# Fitting a minibinder to a tetratricopeptide repeat surface

A surface that mixes hydrocarbon, hydroxyl groups and charges poses a chemical problem: a binder must cover its greasy parts without depriving its polar groups of partners. The site studied here, on a tetratricopeptide repeat protein from Streptomyces tubercidicus, was such a surface.

Target sequence, possibly a single domain: CASTARLTMIATTGSCHLPGTTPHPLSRTNSLGQAKSWDTLGYTHHHLGHHTQAITCYQHAHNLFRDLGDRYHEADILTHLGDTHHAAGNARAAHDAWQHALAILTDLDHPDADTVHAKLAPHRDHAL

Starting minibinder, 69 residues: MSDKELVEKAAKLLKKLVKRIPSEKKEEMKEYLEKNGLESLEDINVSDESKRDKDADFLYDFARKFIPQ

Structure prediction before any mutation:
């Protein structure tokens, strides 16, 4: 039971976050679900062509994933935010979001960095 | 916006995109729903607070699997 209690304590916090810096474990669990729901709503709006609504949703998701310390999902949101800005004709905002995503993915040594880097290439082009 | 309203809105809007999926993917989609204990996206009951995080996870994965870039 003591062993199980220790494993349960780690698992039941609902977060694999820094000990002592997690003031609200249940809030973090609820925030993860919220972040994913905002992401889904943004993703859906994007594919329906509702770019303004998608951007708003992704901004909410980004704030939540960032506050949770979920670096991969933060980068994933920023990538999609960049894609939506690009589709909306907001070239500078797209570039900024993709640069931010790339910085995170590079720090994580994640293979998705290559995909995001390609979006930033100056002679990459279907829009010129 | 409350968590319930958010999940509800995400599910409702996702159902609009599902109508656009080619019929060959719809069979795969139905199998995926059954594997997760659902017969349709309408079976996601946002009033069940105990399943709300699970529903959020499911909708997230579902959208990325069946709504291609």
């Amino acid at each position: 039971c003591a062993s199980t209690a220790r494993l349960t304590m780690i698992a039941t916090t609902g977060s694999c976050h820094l000990p002592g810096t997690t003031p609200h474990p249940l809030s973090r669990t609820n925030s993860l679900g919220q972040a994913k729901s905002w992401d889904t709503l943004g993703y859906t709006h994007h594919h329906l062509g509702h770019h303004t609504q998608a951007i708003t949703c992704y901004q909410h998701a980004h704030n939540l994933f960032r506050d949770l310390g979920d670096r991969y999902h933060e980068a994933d949101i920023l990538t999609h935010l960049g894609d939506t800005h690009h589709a909306a004709g907001n070239a500078r905002a797209a570039h900024d979001a993709w640069q931010h995503a790339l910085a995170i993915l590079t720090d994580l040594d994640h293979p998705d960095a290559d995909t995001v880097h390609a979006k930033l290439a100056p002679h990459r082009d279907h829009a010129l | 916006m409350s968590d319930k309203e958010l999940v509800e809105k995400a599910a409702k809007l996702l159902k609009k995109l599902v109508k656009r999926i080619p019929s060959e993917k719809k069979e795969e989609m139905k199998e995926y729903l059954e594997k997760n204990g659902l017969e349709s996206l309408e079976d996601i009951n946002v009033s069940d607070e105990s399943k709300r995080d699970k529903d959020a996870d499911f909708l997230y994965d579902f959208a990325r699997k069946f709504i291609p870039q």

All structures and binding outcomes here came from computation, not experiment. The binder met the target mainly through its first and third helices. Each design was built on the best so far, called the reference, and ranked against it. All substitutions were in the binder.

## 1. Leu6Gln and Arg64Lys

In helix 1, Leu6 packed against target Gln34, Ser37 and Trp38. In helix 3, Arg64 formed salt bridges with target Asp39 and Asp76, hydrogen-bonded to His80 and lay against Tyr43.

The design ranked worse. Gln6 traded target Gln34 for Leu41, while Lys64 lost target Asp76 and His80. Lysine's compact amine probably could not span the partners reached by arginine's broad guanidinium group.

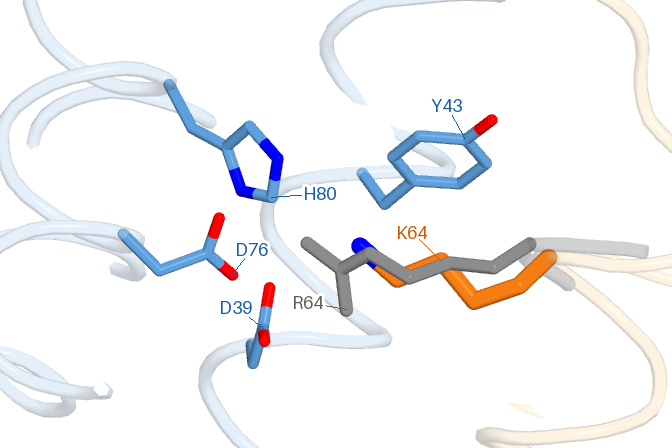
Arg64Lys with target Asp39, Tyr43, Asp76 and His80, showing the old side chain in gray, the new in orange and target residues in blue. Only one of the repeated predictions is pictured each time, with dashes for its possible hydrogen bonds; the discussion ignores those that don't recur across predictions.

## 2. Leu6Ala and Arg64Lys

Leu6, beside target Trp38, was cut back to alanine, and the salt-bridging Arg64 again became lysine.

This pair also ranked worse. Ala6 only grazed the target, and Lys64 held no lasting contact. Either loss could have been responsible.

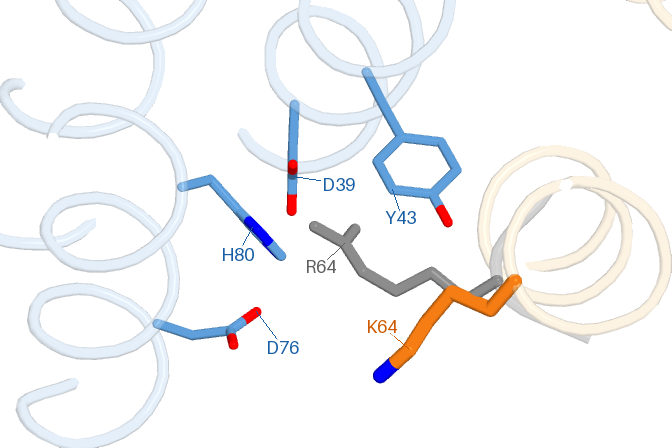
Arg64Lys with target Asp39, Tyr43, Asp76 and His80.

## 3. Lys9Val and Tyr60Gln

Lys9 in helix 1 rested on target Leu41. Tyr60 in helix 3 covered target Lys36 and Asp39, hydrogen-bonded to His73 and bonded through its backbone to Thr40.

The result ranked worse than the reference. Val9 kept its contact, and Gln60 hydrogen-bonded to target Asp39 but missed His73. A flexible amide may have been a poor replacement for the ring and its distant hydroxyl.

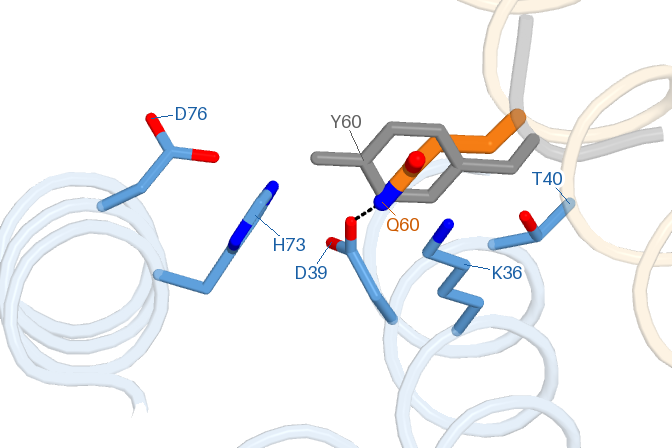
Tyr60Gln with target Lys36, Asp39, Thr40, His73 and Asp76.

## 4. Leu6His, Arg64Glu and Ile67Val

Leu6 lay by target Trp38, and Arg64 paired with target Asp39 and Asp76. Ile67, beyond helix 3, packed against target Tyr43 and His47, its backbone bonding to Tyr43.

The combination ranked far worse and yielded no reliable model of the complex. Repulsion between Glu64 and the target's aspartates was a plausible cause, though not an isolated one.

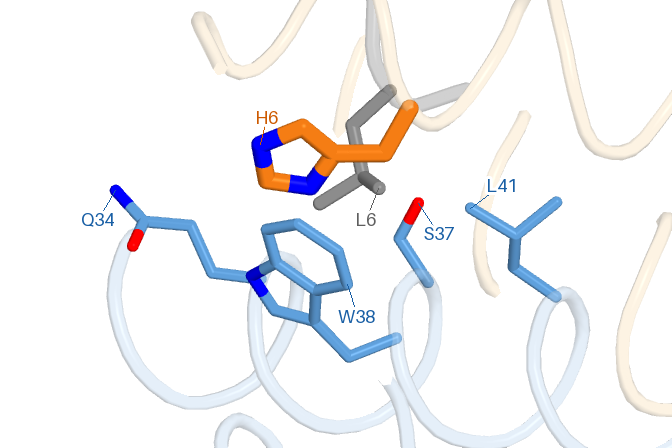
Leu6His with target Gln34, Ser37, Trp38 and Leu41.

## 5. Met1Phe, Ala10Ile and Leu13Asp

The terminal Met1 touched target Trp38. In helix 1, Ala10 faced target Thr40 and Leu41, and Leu13 packed against target Leu41, Thr44, His45 and Leu48.

The ranking hardly moved, and the reference stayed. Phe1 kept its partner, Ile10 added target Ser37, and Asp13 hydrogen-bonded to target Thr44 and His45. These gains may have offset losses elsewhere, including Arg64's bridge to target Asp76.

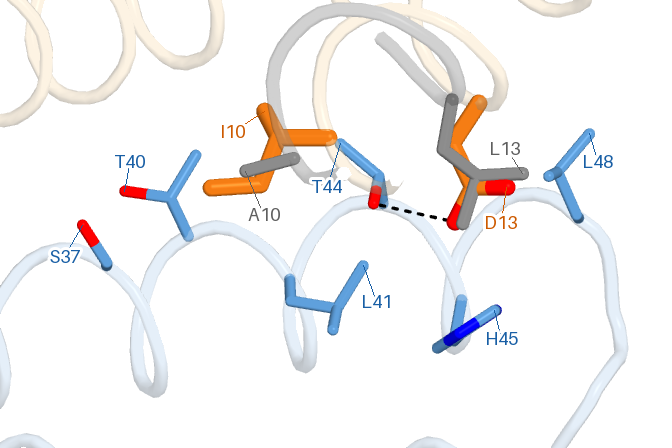
Leu13Asp and Ala10Ile with target Ser37, Thr40, Leu41, Thr44, His45 and Leu48.

## 6. Leu6Ile, Lys9Arg and Leu17Glu

Along helix 1, Leu6 met target Trp38, Lys9 met target Leu41, and Leu17 nestled among target Thr44, His47 and Leu48.

This design ranked far worse, and its placement was too uncertain to assign contacts. Burying a charge at position 17 may have been costly.

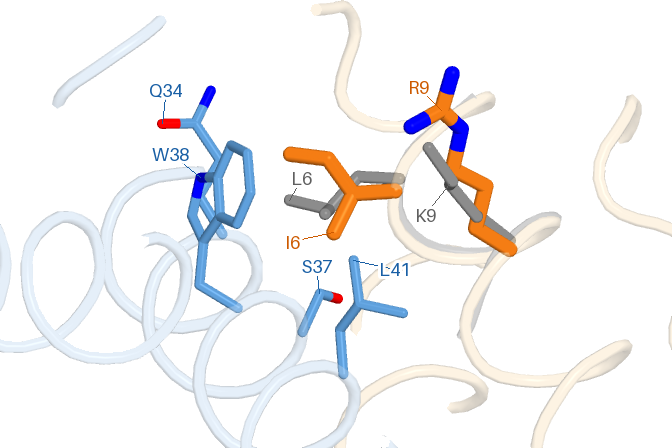
Leu6Ile and Lys9Arg with target Gln34, Ser37, Trp38 and Leu41.

## 7. Leu14Val, Leu59Ser and Tyr60Leu

Leu14 in helix 1 brushed target Thr44, Leu59 in helix 3 brushed target Thr40, and Tyr60 reached across target Lys36 and Asp39 to His73.

Together these ranked far worse, without a dependable docked structure. Besides removing the tyrosine, they may have weakened the binder's helices, since valine and serine favor helix less than leucine does.

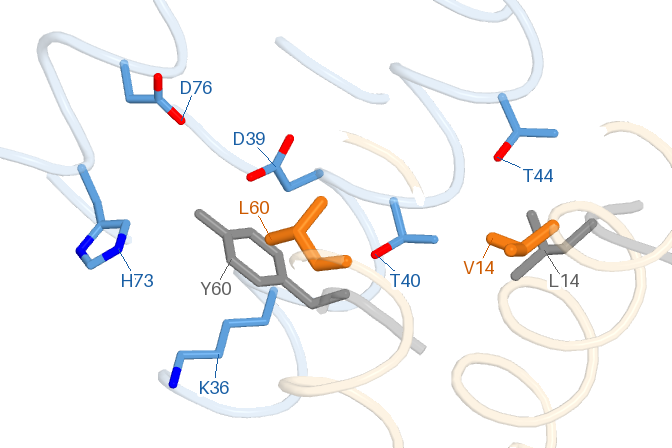
Tyr60Leu and Leu14Val with target Lys36, Asp39, Thr40, Thr44, His73 and Asp76.

## 8. Leu17Phe, Arg20Ile and Tyr60Met

Leu17 packed against target Thr44, His47 and Leu48, and nearby Arg20 skimmed the latter two. Tyr60 supplied the hydrogen bond to target His73.

The variant ranked far worse. Phe17 retained only target Leu48, Ile20 made no stable contact, and Met60 lost target His73. A rigid ring seemed to fit position 17 less well than leucine.

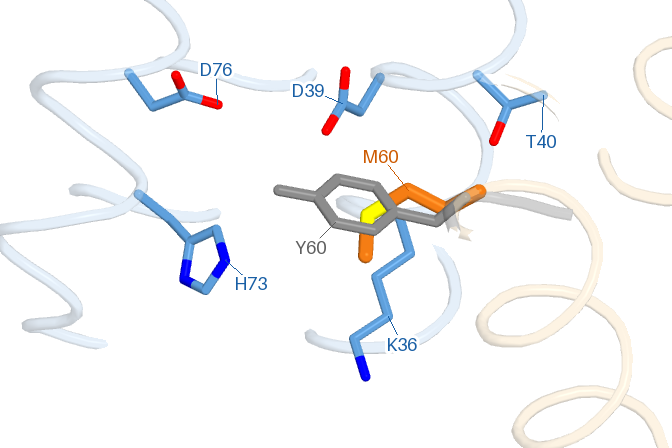
Tyr60Met with target Lys36, Asp39, Thr40, His73 and Asp76.

## 9. Leu13Val and Leu59Thr

Leu13 spanned target Leu41, Thr44, His45 and Leu48, whereas Leu59 scarcely met target Thr40.

The pair ranked far worse. Val13 fell short of target Leu48, and Thr59 remained marginal. So small a contact change hardly explained the drop; both new side chains branch at the beta carbon and may have strained their helices.

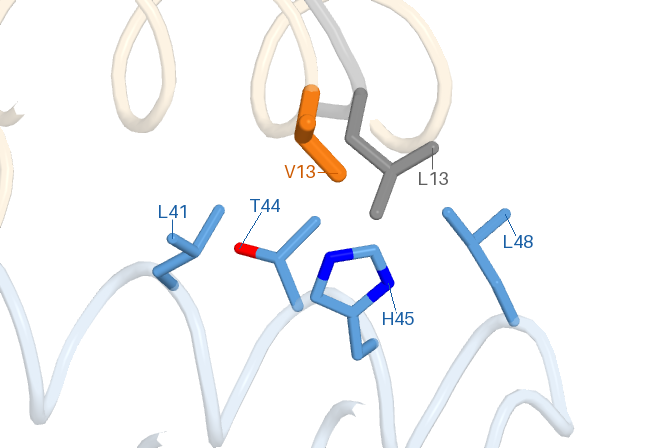
Leu13Val with target Leu41, Thr44, His45 and Leu48.

## 10. Leu6Ile and Leu59Val

Leu6 sat against target Gln34, Ser37 and Trp38, and Leu59 at the edge of target Thr40.

This design ranked worse. Ile6 exchanged target Gln34 for Leu41, and Val59 packed on target Thr40, but Tyr60's backbone bond to that threonine disappeared. Beta branching may again have disturbed the helices.

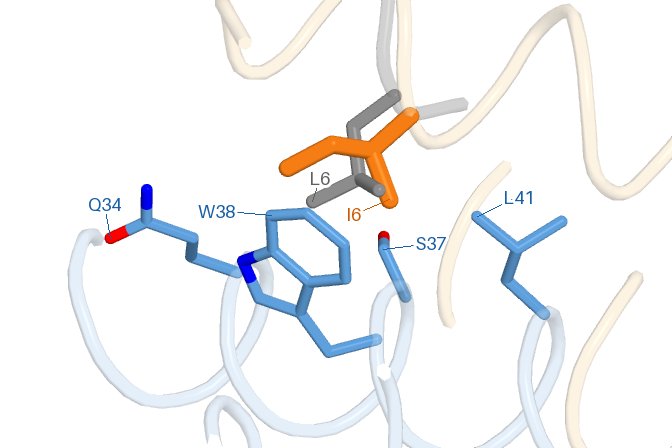
Leu6Ile with target Gln34, Ser37, Trp38 and Leu41.

## 11. Leu6Gln, Arg52Phe and Asp57Ser

Leu6 contacted target Gln34, Ser37 and Trp38. In helix 3, Arg52 had no regular partner, and Asp57 formed a salt bridge with target Lys36.

The design ranked better and became the reference, carrying all three substitutions forward. Gln6 stayed against target Ser37 and Trp38, Ser57 hydrogen-bonded to target Lys36, and Phe52 settled on target Asn30, Gly33 and Gln34. Elsewhere, Leu14 engaged target Thr40 and Thr44, and Arg20 bonded to the target's His47 backbone. Glycine leaves room for a ring to lie close to the main chain, making Phe52 a likely contributor, although it was not tested alone.

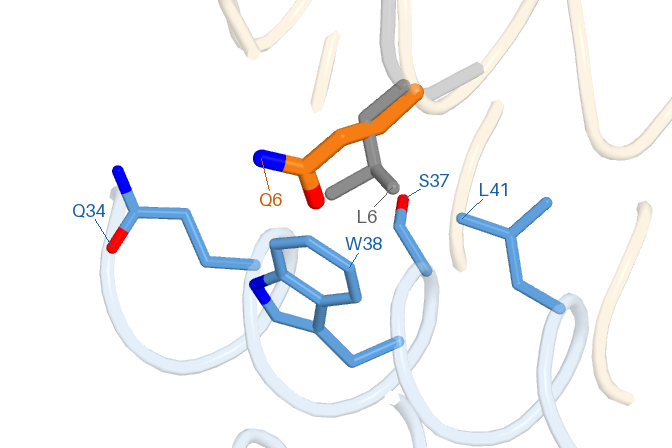
Leu6Gln with target Gln34, Ser37, Trp38 and Leu41.

## 12. Asp53Glu and Ala56Asn

In the new reference, these helix 3 residues both faced target Gly33: Asp53 hydrogen-bonded to its backbone, and Ala56 packed against it.

The changes ranked far worse. Glu53 merely grazed target Thr29. Asn56 took over the backbone bond and touched target Ser37, but Tyr60 lost target His73. Larger side chains may have crowded this close approach.

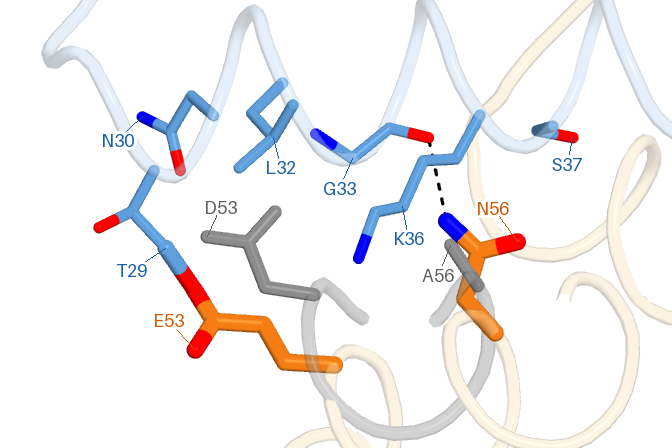
Ala56Asn and Asp53Glu with target Thr29, Asn30, Leu32, Gly33, Lys36 and Ser37.

## 13. Leu17Ile, Ala63Leu and Arg64Lys

Leu17 lay among target Thr44, His47 and Leu48. In helix 3, Ala63 touched target Tyr43, and Arg64 linked target Asp39, Asp76 and His80.

This set ranked far worse. Ile17 kept its partners, Leu63 added target Thr40, and Lys64 kept both salt bridges while losing target His80. The contacts did little to explain so large a decline.

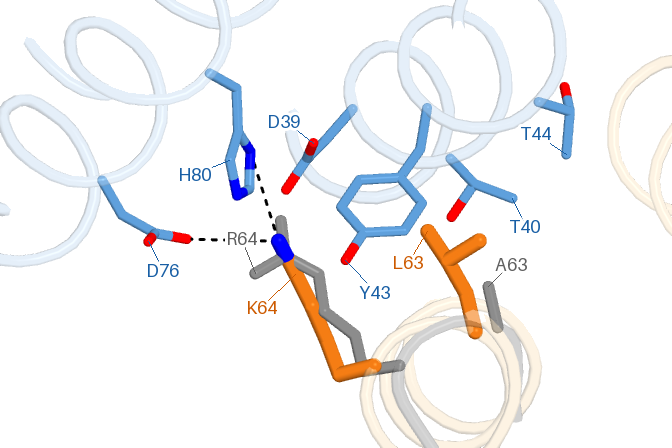
Arg64Lys and Ala63Leu with target Asp39, Thr40, Tyr43, Thr44, Asp76 and His80.

## 14. Glu49Ser, Asp53Glu and Pro68Leu

Glu49, in a loop, had no consistent target contact. Asp53 bonded to the target's Gly33 backbone, and the backbone of Pro68, in the tail, bonded to target His47.

The outcome ranked far worse. Ser49 stayed unengaged, Glu53 bonded to the backbone of target Asn30 and Gly33, and Leu68's backbone bond went to target Tyr43. The contacts offered no clear cause, though removing proline may have loosened the tail.

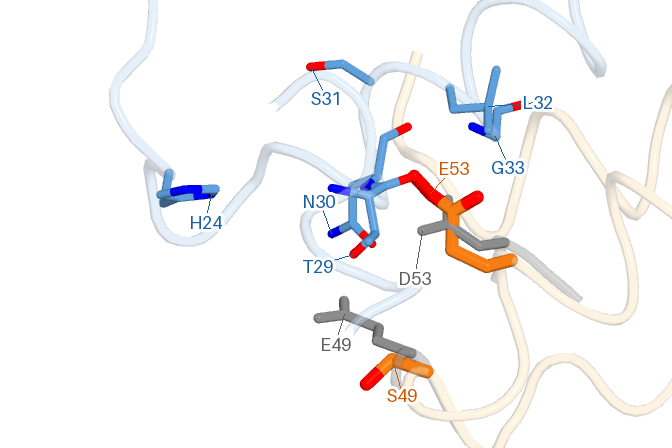
Asp53Glu and Glu49Ser with target His24, Thr29, Asn30, Ser31, Leu32 and Gly33.

## 15. Ile21Leu and Asp53Asn

Ile21, in the loop after helix 1, made no persistent target contact. Asp53 hydrogen-bonded to the backbone of target Gly33.

This pair ranked better, and both substitutions entered the reference. Leu21 remained unengaged, while Asn53 bonded to the backbone of target Thr29 as well as Gly33. A neutral amide, able to donate and accept hydrogen bonds, probably suited this main chain better than either acid, although Leu21 could have helped indirectly.

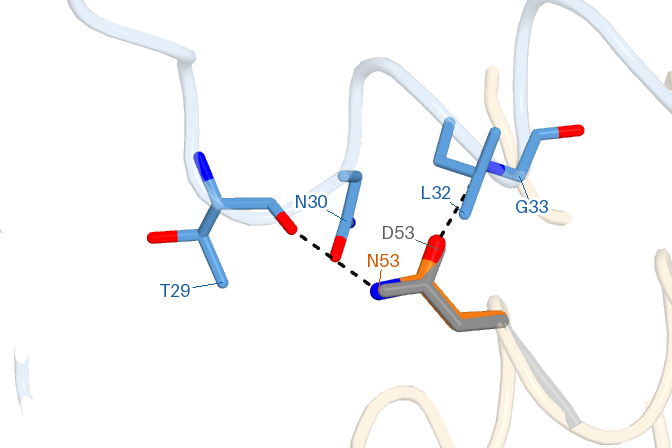
Asp53Asn with target Thr29, Asn30, Leu32 and Gly33.

## 16. Met1Phe, Leu17Phe and Phe52Met

Met1 rested on target Trp38, Leu17 on target Thr44, His47 and Leu48, and Phe52 on target Asn30, Gly33 and Gln34.

Against the updated reference, this design ranked worse. Phe1 disengaged, Phe17 lost target Thr44, and Met52 lost target Gln34. Poorer packing at any of these sites could have contributed.

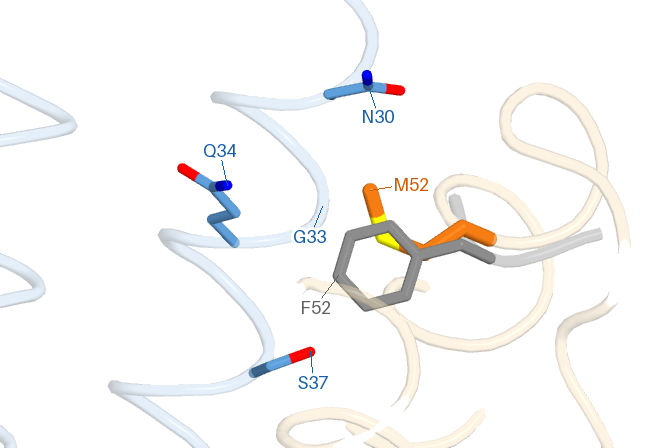
Phe52Met with target Asn30, Gly33, Gln34 and Ser37.

## 17. Leu13Asn, Tyr60Ser and Ala63Arg

Leu13 packed against target Thr44, His45 and Leu48. Tyr60 engaged target Lys36, Asp39 and His73, and Ala63 faced target Tyr43.

The design ranked about level with the reference, which was retained. Asn13 hydrogen-bonded to target Thr44 and His45, as aspartate had. Ser60 only brushed target Thr40, but Arg63 packed on target Thr40 and Tyr43 and formed a salt bridge with Asp39. The new polar contacts may have compensated for the missing ring.

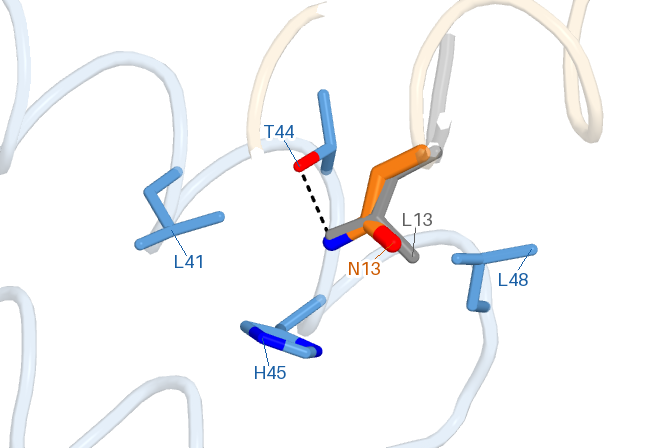
Leu13Asn with target Leu41, Thr44, His45 and Leu48.

## 18. Leu17Tyr, Tyr60Phe and Ile67Val

Leu17 touched target Thr44, His47 and Leu48, Tyr60 hydrogen-bonded to target His73, and Ile67 packed against target Tyr43 and His47.

These substitutions ranked worse. Tyr17 lost target Thr44, Phe60 touched target His73 without bonding to it, and Val67 lost the backbone bond to target Tyr43. Arg20 also released target His47. The missing hydrogen bonds and another ring at position 17 were plausible causes.

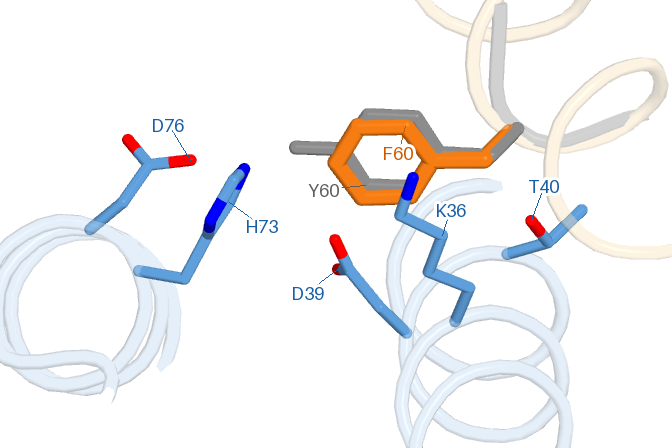
Tyr60Phe with target Lys36, Asp39, Thr40, His73 and Asp76.

## 19. Ala10Ile and Ala63Arg

Ala10 lay against target Thr40 and Leu41, and Ala63 against target Tyr43.

The pair ranked worse. Ile10 added target Ser37, and Arg63 paired with target Asp39, but Arg64 lost both that aspartate and Tyr43. The arginines apparently competed, perhaps because Tyr60 left less room than serine had in design 17.

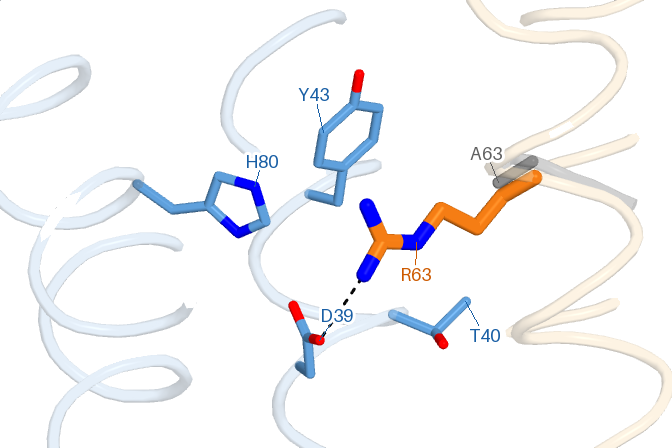
Ala63Arg with target Asp39, Thr40, Tyr43 and His80.

## The final design and what the target favored

Design 15 was the best overall, combining Leu6Gln, Ile21Leu, Arg52Phe, Asp53Asn and Asp57Ser. It ranked far better than the starting binder and had a confidently predicted interface.

Final sequence: MSDKEQVEKAAKLLKKLVKRLPSEKKEEMKEYLEKNGLESLEDINVSDESKFNKDASFLYDFARKFIPQ

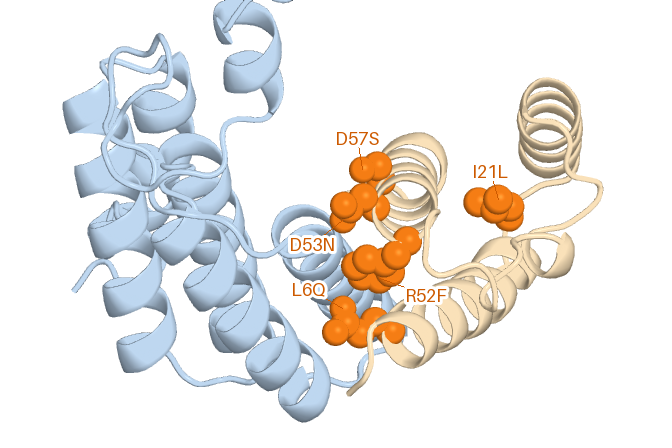
The whole final complex, with the target pale blue, the binder pale orange and side chains differing from the start as orange spheres.

Because substitutions always came in groups, preferences at single positions remained inferences. Along helix 1, the predictions favored leucine at position 17, against target Thr44, His47 and Leu48. Position 13 accepted leucine or, in the combinations tried, aspartate or asparagine bonding to target Thr44 and His45. Glutamine was acceptable at position 6, beside target Trp38.

In helix 3, the predictions favored an aromatic ring at 52, a short neutral amide at 53 and alanine at 56, all around target Gly33, with serine sufficient at 57 for target Lys36. They favored tyrosine at 60, reaching target His73, alanine at 63, and arginine at 64 for target Asp39, Asp76 and His80. Ile67 and Pro68 completed the interface at target Tyr43 and His47.

The rankings argued against rings or charge at 17, glutamate at 53, replacing Leu59 or Arg64, and swapping helical leucines for beta-branched residues. Extra contacts seemed to offer little when they displaced existing ones.